Student: What surface does this antibody Fv cover on its target, the YlbE-like protein from Aeribacillus?

Target: MRKDLYLYIQQNPLLKQYIREKPYWYRTLTRHPEFLEKMEISMANDYYLTLPHKIEKFSNSIQMMSMMLAMLQAFREN

Starting heavy (HC) and light (LC) chains: VH: QVQLQQPGAEVVKPGASVRLSCKASGYPFRIFKLNWVKQRPGQGLEWIGNIRALTGSINHNEKFKSKATLTADTSSSTAYMQLSSLTSDDSAVYYCARDRQGLLTFDYWGQGTTLTVSS VL: DVQMTQSPASLSVSVGETVTITCRASENIYGALAWYQQKQGKSPQLLVYAASNLEAGVPSRFSGSGSGTQYSLKINSLQSEDFGSYYCQHTGYSPLTFGSGTKLEIK

The predicted pose of the binder on its target:
């Protein structure tokens, strides 16, 4: 994966967590960096269905919950 | 250090076109969305649209779709907005701003270009 | 389009007072809201993202709260450098929309 794309992903806690859960995105984005928006949409959809479990796992993460809800809303309407 | 550099002022005549620039540095320009915002004197903020050079995606506020054309040059890390058929209603400060990674919030702003449309 | 109703439009207050600015969205925005400060003659600066998250370097006297359609920015113990205009912004989907602004003036 290109270093600039890796750093971009590592700066966002949700993207960082998602690519750790779905490591095949490392391979995909190495060959097709333009698929970044597809990974972002995939994360929003997956986290919408599993939001309660993510909150329990990360306990006291008001920032993570707010970021998940805001990101999910943005991707659902686009 | 993240910086967005804009020219301070442009003066143009009604009916003309102008191309405003926003030169980015200190971050991976092609990966982040770059947004444009209009502010008329003594008034609030209006979102015009954004561009993401990596994916080629462009989103417009429908109000500005025919007025503003967004482009980007990754080799110079510069975003452009062309405003066409200028009228006095287009006189405003125009900001460029970086999107905070899919939250569509603007964490870094340029200093703004003051556009004056005057006969 | 989501309409953001921001209040008050202006406020005249003294240093040391506590201020609350509100934004109401025309529909549920699920915390997709930002707050900006704009000092006269300068570009806006991000204070709060995703309703309640304080941007790095912003003083802790600022706080954001709210959910659904109702959101607030609170400034505890107002300082002289806090005077200026404040804007909320809906950030969830296109078009992004701003509140009309709140001008905070020294009394």
């Amino acid at each position: 994966m290109r270093k600039d794309l890796y750093l971009y992903i590592q700066q966002n806690p949700l993207l960082k967590q998602y690519i750790r859960e779905k490591p095949y995105w490392y391979r995909t984005l190495t060959r097709h960096p333009e698929f970044l928006e597809k990974m972002e949409i995939s994360m929003a959809n997956d986290y919408y269905l599993t939001l309660p479990h993510k909150i329990e796992k990360f306990s006291n993460s008001i920032q993570m919950m707010s970021m998940m809800l805001a990101m999910l809303q943005a991707f659902r309407e686009n | 250090q993240v910086q967005l550099q804009q020219p301070g002022a442009e003066v143009v005549k009604p009916g003309a076109s102008v191309r405003l620039s926003c030169k980015a540095s200190g971050y991976p320009f092609r990966i982040f969305k770059l947004n444009w915002v209009k502010q008329r004197p003594g008034q609030g903020l209006e979102w015009i649209g954004n561009i993401r050079a990596l994916t080629g995606s462009i989103n417009h506020n429908e109000k500005f779709k025919s007025k503003a054309t967004l482009t980007a040059d990754t080799s110079s890390s510069t975003a452009y907005m062309q405003l066409s058929s200028l009228t006095s209603d287009d006189s405003a400060v125009y900001y460029c701003a970086r999107d905070r990674q899919g939250l569509l919030t603007f964490d870094y702003w340029g200093q703004g270009t003051t556009l004056t449309v005057s006969s | 389009d989501v309409q953001m109703t921001q209040s008050p439009a202006s406020l005249s207050v003294s240093v040391g007072e506590t201020v609350t600015i509100t934004c109401r969205a025309s529909e549920n925005i699920y915390g997709a809201l930002a707050w900006y400060q704009q000092k006269q003659g300068k570009s806006p600066q991000l204070l709060v993202y995703a309703a309640s998250n304080l941007e790095a370097g912003v003083p802790s006297r600022f706080s954001g709260s709210g959910s659904g359609t109702q959101y607030s920015l609170k400034i505890n113990s107002l300082q002289s450098e806090d005077f200026g205009s404040y804007y909320c912004q809906h950030t969830g989907y296109s078009p992004l929309t701003f509140g009309s602004g709140t001008k905070l003036e020294i009394k």

Tutor: Numbering each chain sequentially, the HC covers the target's helical Asp4, Leu5 and Tyr8, plus a stretch from Pro33 to Glu40. Structures and outcomes here are all computed, with no affinity measured. Each variant is compared with the template, the best design so far.

Student: Is LC G92N likely to hurt the interaction?

Tutor: No, it probably stays the same. This CDR-L3 glycine has no steady partner, whereas asparagine rests against target Gln73 in a shifted pose, apparently adding little. The template stands.

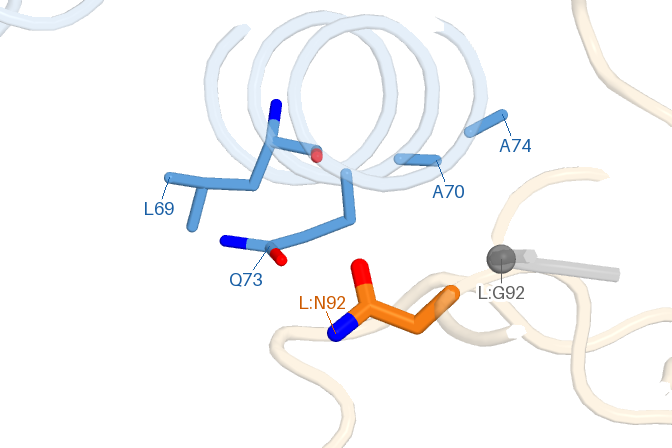
LC G92N near target Leu69, Ala70 and Gln73, with the old side chain gray, the new orange and target residues blue. The close-ups each come from a single predicted structure, whose polar contacts are dashed; some don't hold up in repeat predictions, and the text doesn't count them.

Student: How do HC R52H and LC A32E together affect recognition?

Tutor: Predicted recognition suffers, so neither is kept. In CDR-H2, Arg52 forms salt bridges with target Glu37 and Glu40 and hydrogen-bonds to target Tyr8, while LC Ala32 grazes target Ala70. The variant cannot be placed reliably. Shorter, mostly neutral histidine would struggle to replace those bridges, but either mutation could be responsible.

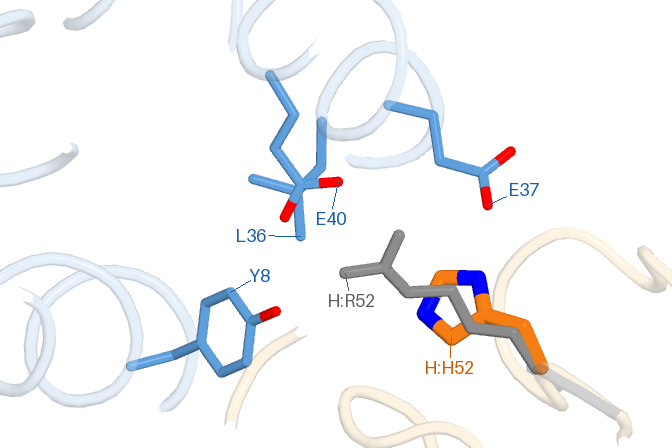
HC R52H, overlaid on the earlier pose, with target Tyr8, Glu37 and Glu40.

Student: With HC G102L, would the complex be more or less stable?

Tutor: More stable, by prediction, making this the template. Glycine at this CDR-H3 position holds nothing steadily; leucine nestles against target Leu15, Glu40, Met65 and Leu69. The pose shifts and HC Gln101 loses target Gln11 and Asn12, but covering that largely hydrophobic patch seems to outweigh this.

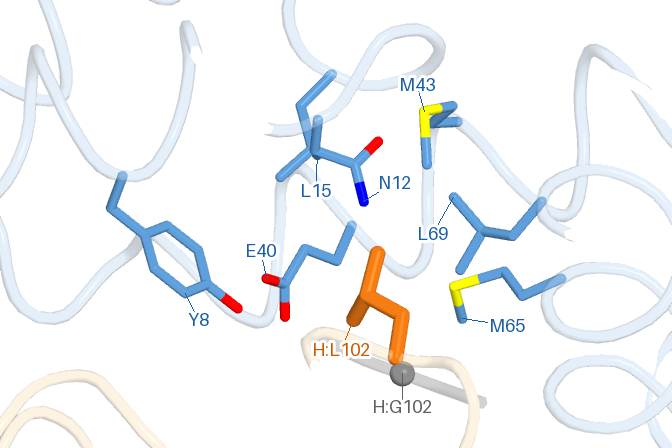
HC G102L with target Leu15, Glu40, Met65 and Leu69.

Student: Say we add LC N28W. Gain, loss or no real change?

Tutor: No real change is predicted, so it is left out. Asparagine in CDR-L1 only brushes target Gln63, and tryptophan finds no lasting contact for its large ring.

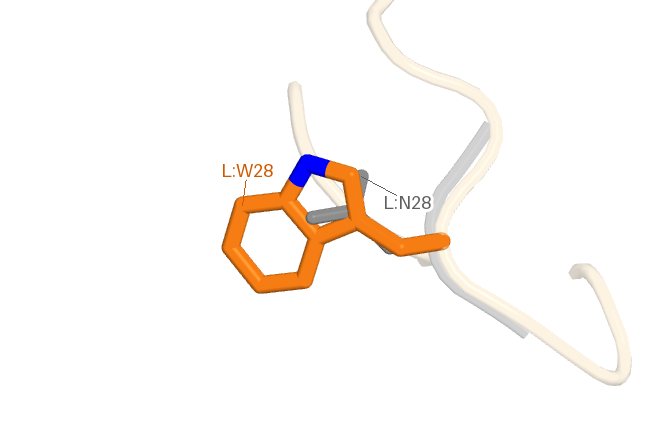
LC N28W, with no target residue close enough to draw.

Student: Is the LC Y30F variant a stronger binder?

Tutor: No, it is expected to bind about as well, and the template stays. This CDR-L1 tyrosine lies against target Gln63 and Met67; phenylalanine just skims target Ser66. The pose moves and HC Gln101 meets target Asn12, perhaps compensating.

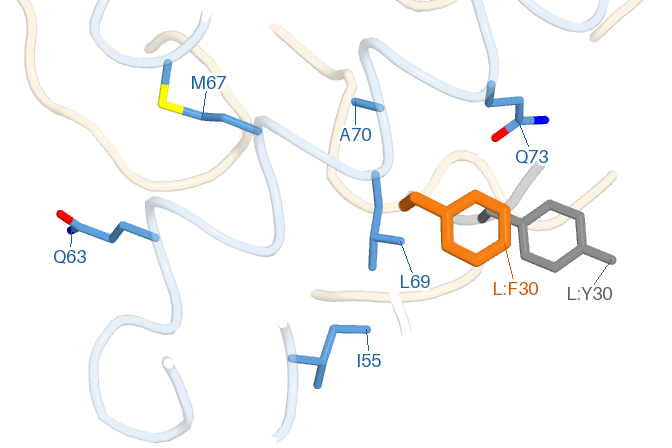
LC Y30F near target Gln63 and Met67.

Student: Would HC L54Q harm the interaction?

Tutor: Yes, it likely hurts badly, and it is discarded. Leucine in CDR-H2 covers target Pro33, Glu34 and Leu36, whereas glutamine leaves no trustworthy pose. A polar amide probably suits the nonpolar proline and leucine poorly.

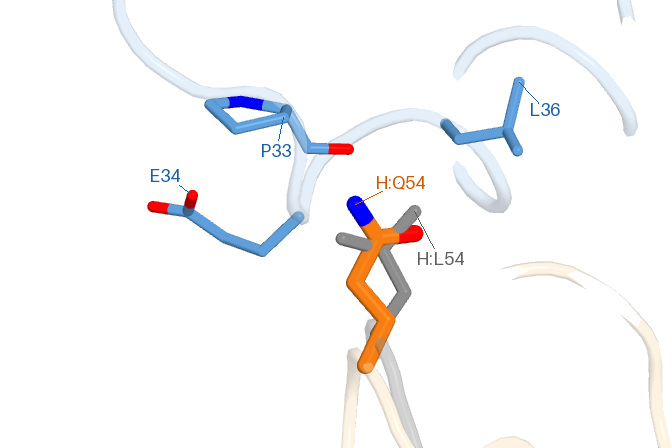
HC L54Q, overlaid on the earlier pose, with target Pro33, Glu34 and Leu36.

Student: What does HC L103D do to recognition?

Tutor: Predicted recognition improves, and this becomes the template. The CDR-H3 leucine sits against target Ser66 and Leu69, while aspartate hardly reaches Ser66, so its own contacts don't explain the result. The benefit may be indirect: LC Tyr30 gains target Met71, and LC Tyr93 gains target Met67.

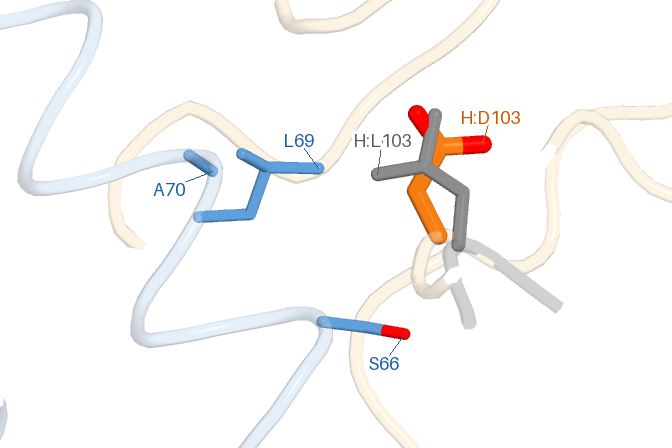
HC L103D with target Ser66, Leu69 and Ala70.

Student: Would HC L54I make the complex more or less stable?

Tutor: Less stable in the model, so leucine stays. Isoleucine keeps target Pro33 and Leu36 but trades Glu34 for Leu5. The pose shifts, breaking hydrogen bonds from HC Thr55 to target Glu37 and from HC Gln101 to target Tyr8's backbone. Shape seems to matter here as well as hydrophobicity.

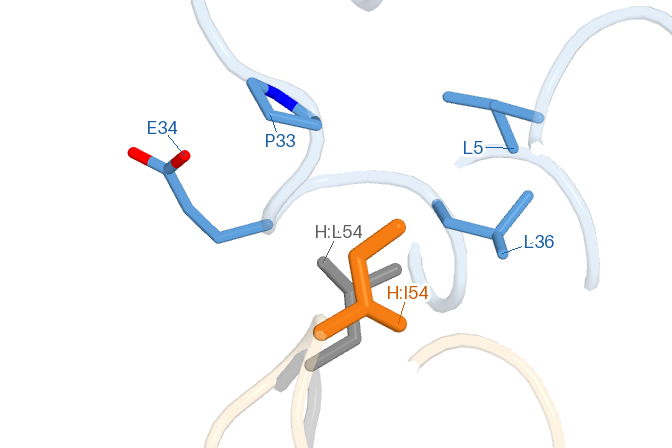
HC L54I with target Leu5, Pro33, Glu34 and Leu36.

Student: And HC P28L: gain, loss or no real change?

Tutor: A predicted loss, so proline remains. It touches target Asp4 from CDR-H1; leucine reaches target Tyr8 too, but LC Tyr93 loses target Met67. The contacts give no clear cause, though proline's rigidity may support the loop.

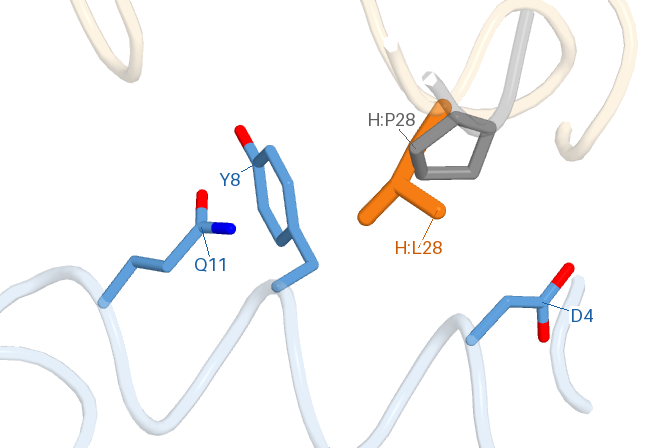
HC P28L with target Asp4, Tyr8 and Gln11.

Student: Do HC F32Y and HC D103L together make a stronger binder?

Tutor: No, a weaker one by prediction, and the template holds. In CDR-H1, tyrosine keeps phenylalanine's contact with target Tyr8 and adds a hydrogen bond to target Gln11. Leu103 lands on target Ile62 and Met65 rather than near Ser66. In this shifted pose, LC Tyr30 loses target Met71 and LC Tyr93 loses target Met67, which may outweigh the additions.

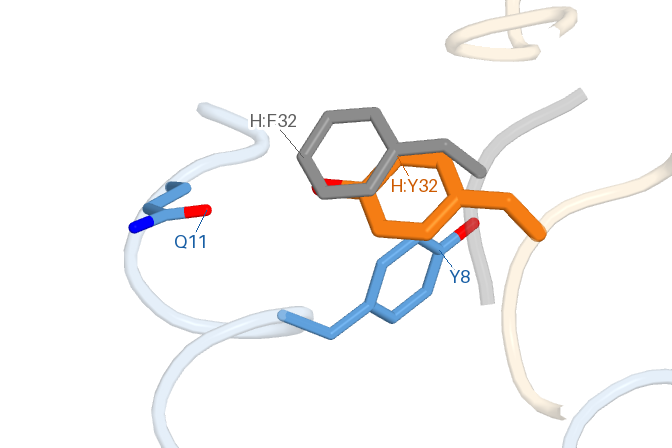
HC F32Y with target Tyr8 and Gln11.

Student: Are HC L102M and LC N53F together likely to hurt?

Tutor: Yes, they likely do, and both are dropped. Methionine retains target Leu15, Glu40 and Met43 and reaches Met71, but gives up Met65, Leu69 and a backbone hydrogen bond to Ser66. In CDR-L2, position 53 goes from grazing target Gln73 to lying against target Asn60 and Gln63. The binder moves and LC Tyr30 and Tyr93 lose contacts; either mutation might drive that.

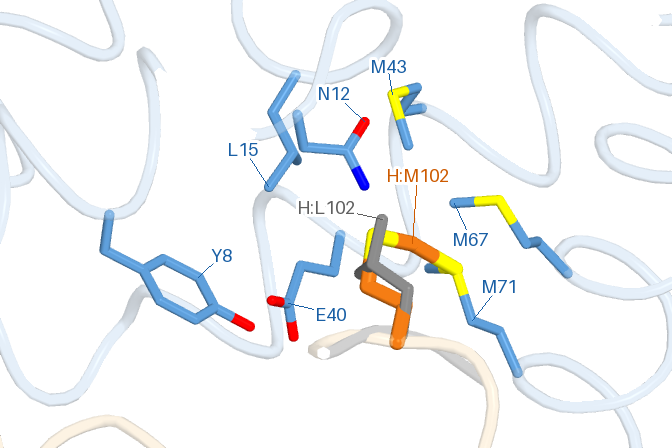
HC L102M with target Leu15, Glu40, Met43 and Met71.

Student: How does recognition respond to HC K33Y with LC S94L?

Tutor: It improves in the prediction, and both enter the template. The CDR-H1 lysine scarcely meets target Glu37 and Ile62; tyrosine presses against both and hydrogen-bonds to Glu37. In CDR-L3, serine's faint contact with target Gln63 gives way to leucine on Ile62, which HC Leu104 also joins. Enclosing that hydrophobic residue plausibly helps, though the credit can't be divided.

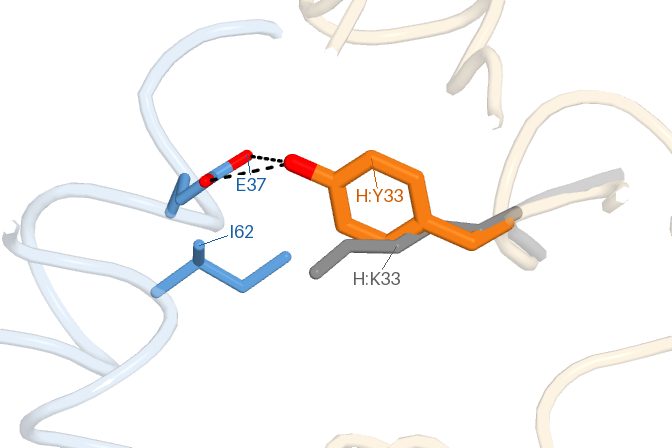
HC K33Y with target Glu37 and Ile62.

Student: With HC D103L and LC L94N, is the complex more or less stable?

Tutor: More stable, as computed, so both carry forward. Leu103 keeps aspartate's backbone hydrogen bond to target Ser66 and adds Leu69, while LC Asn94 leaves target Ile62 and only brushes Gln63. LC Ala32 and Ala50 settle against target Met67 and Ala70, respectively. Given its earlier results, leucine's value at 103 seems to depend on its surroundings.

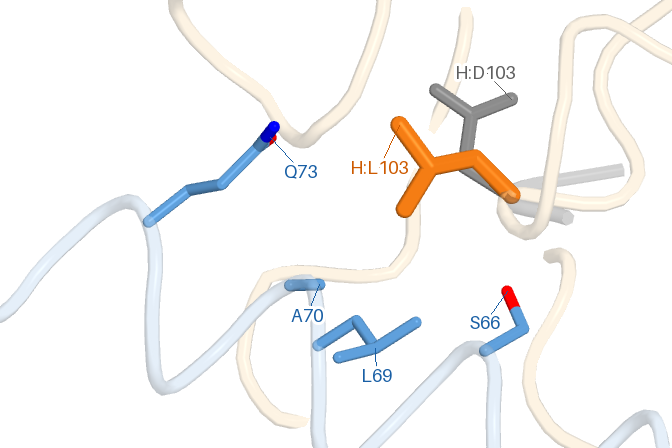
HC D103L with target Ser66, Leu69, Ala70 and Gln73.

Student: Say we introduce HC N50E. Gain, loss or no real change?

Tutor: A large predicted loss, so asparagine stays. It lightly touches target Ile62 from CDR-H2, whereas glutamate presses against it. The pose shifts, HC Tyr33 loses Ile62, and HC Leu103 loses its bond to target Ser66. Burying a charge against a hydrophobic side chain is probably costly.

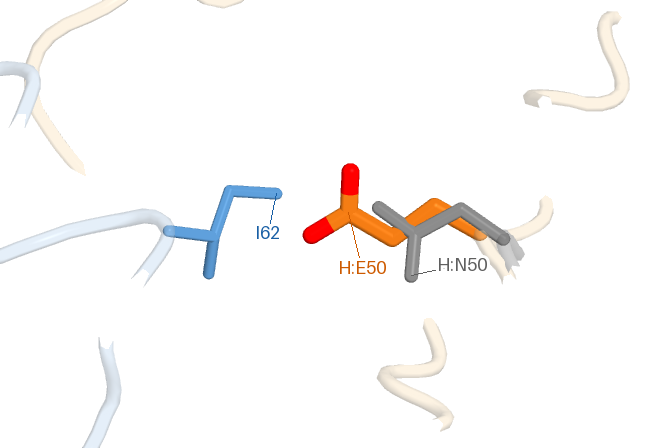
HC N50E with target Ile62.

Student: Does LC Y30N give a stronger binder?

Tutor: No, predicted binding is about the same, leaving the template unchanged. Asparagine keeps target Met67 and Met71 but loses tyrosine's contact with target Ile55 and its hydrogen bond to target Glu56's backbone. LC Glu27's salt bridge to target Lys57 also goes, suggesting these loop contacts contribute little.

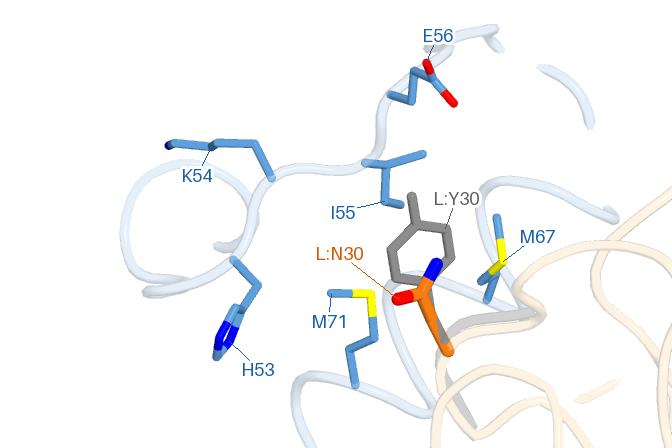
LC Y30N with target Ile55, Glu56, Met67 and Met71.

Student: Which design is best overall?

Tutor: The one carrying HC K33Y, HC G102L and LC S94N, with HC 103 back at leucine. It is predicted to bind far better than the start, with moderate confidence in its interface.

Its sequence: VH: QVQLQQPGAEVVKPGASVRLSCKASGYPFRIFYLNWVKQRPGQGLEWIGNIRALTGSINHNEKFKSKATLTADTSSSTAYMQLSSLTSDDSAVYYCARDRQLLLTFDYWGQGTTLTVSS VL: DVQMTQSPASLSVSVGETVTITCRASENIYGALAWYQQKQGKSPQLLVYAASNLEAGVPSRFSGSGSGTQYSLKINSLQSEDFGSYYCQHTGYNPLTFGSGTKLEIK

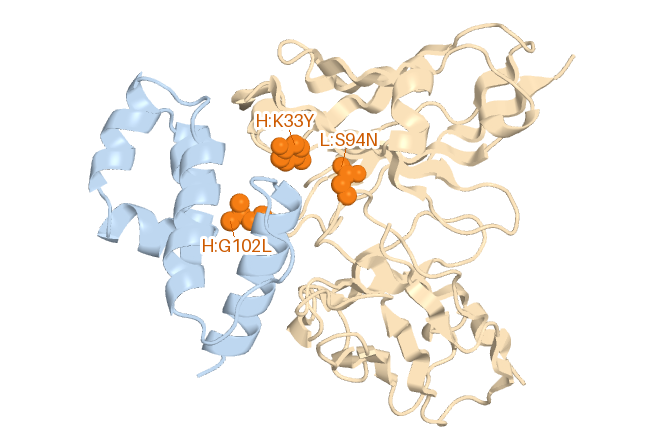
The final complex, with the target pale blue, the binder pale orange and side chains changed from the start as orange spheres.

Student: So what does this target want?

Tutor: The predictions favor leucine at HC 102 for the patch around target Leu15, Met65 and Leu69, and at HC 54 for target Pro33 and Leu36. The best design also pairs HC Arg52 with target Glu37 and Glu40, and spans Glu37 and Ile62 with HC Tyr33, although neither position is tested alone. HC 103 depends on context, while LC 28, 30 and 92 tolerate the mutations tried. The predictions argue against glutamine or isoleucine at HC 54, leucine replacing HC Pro28, and an acid at HC 50 beside target Ile62.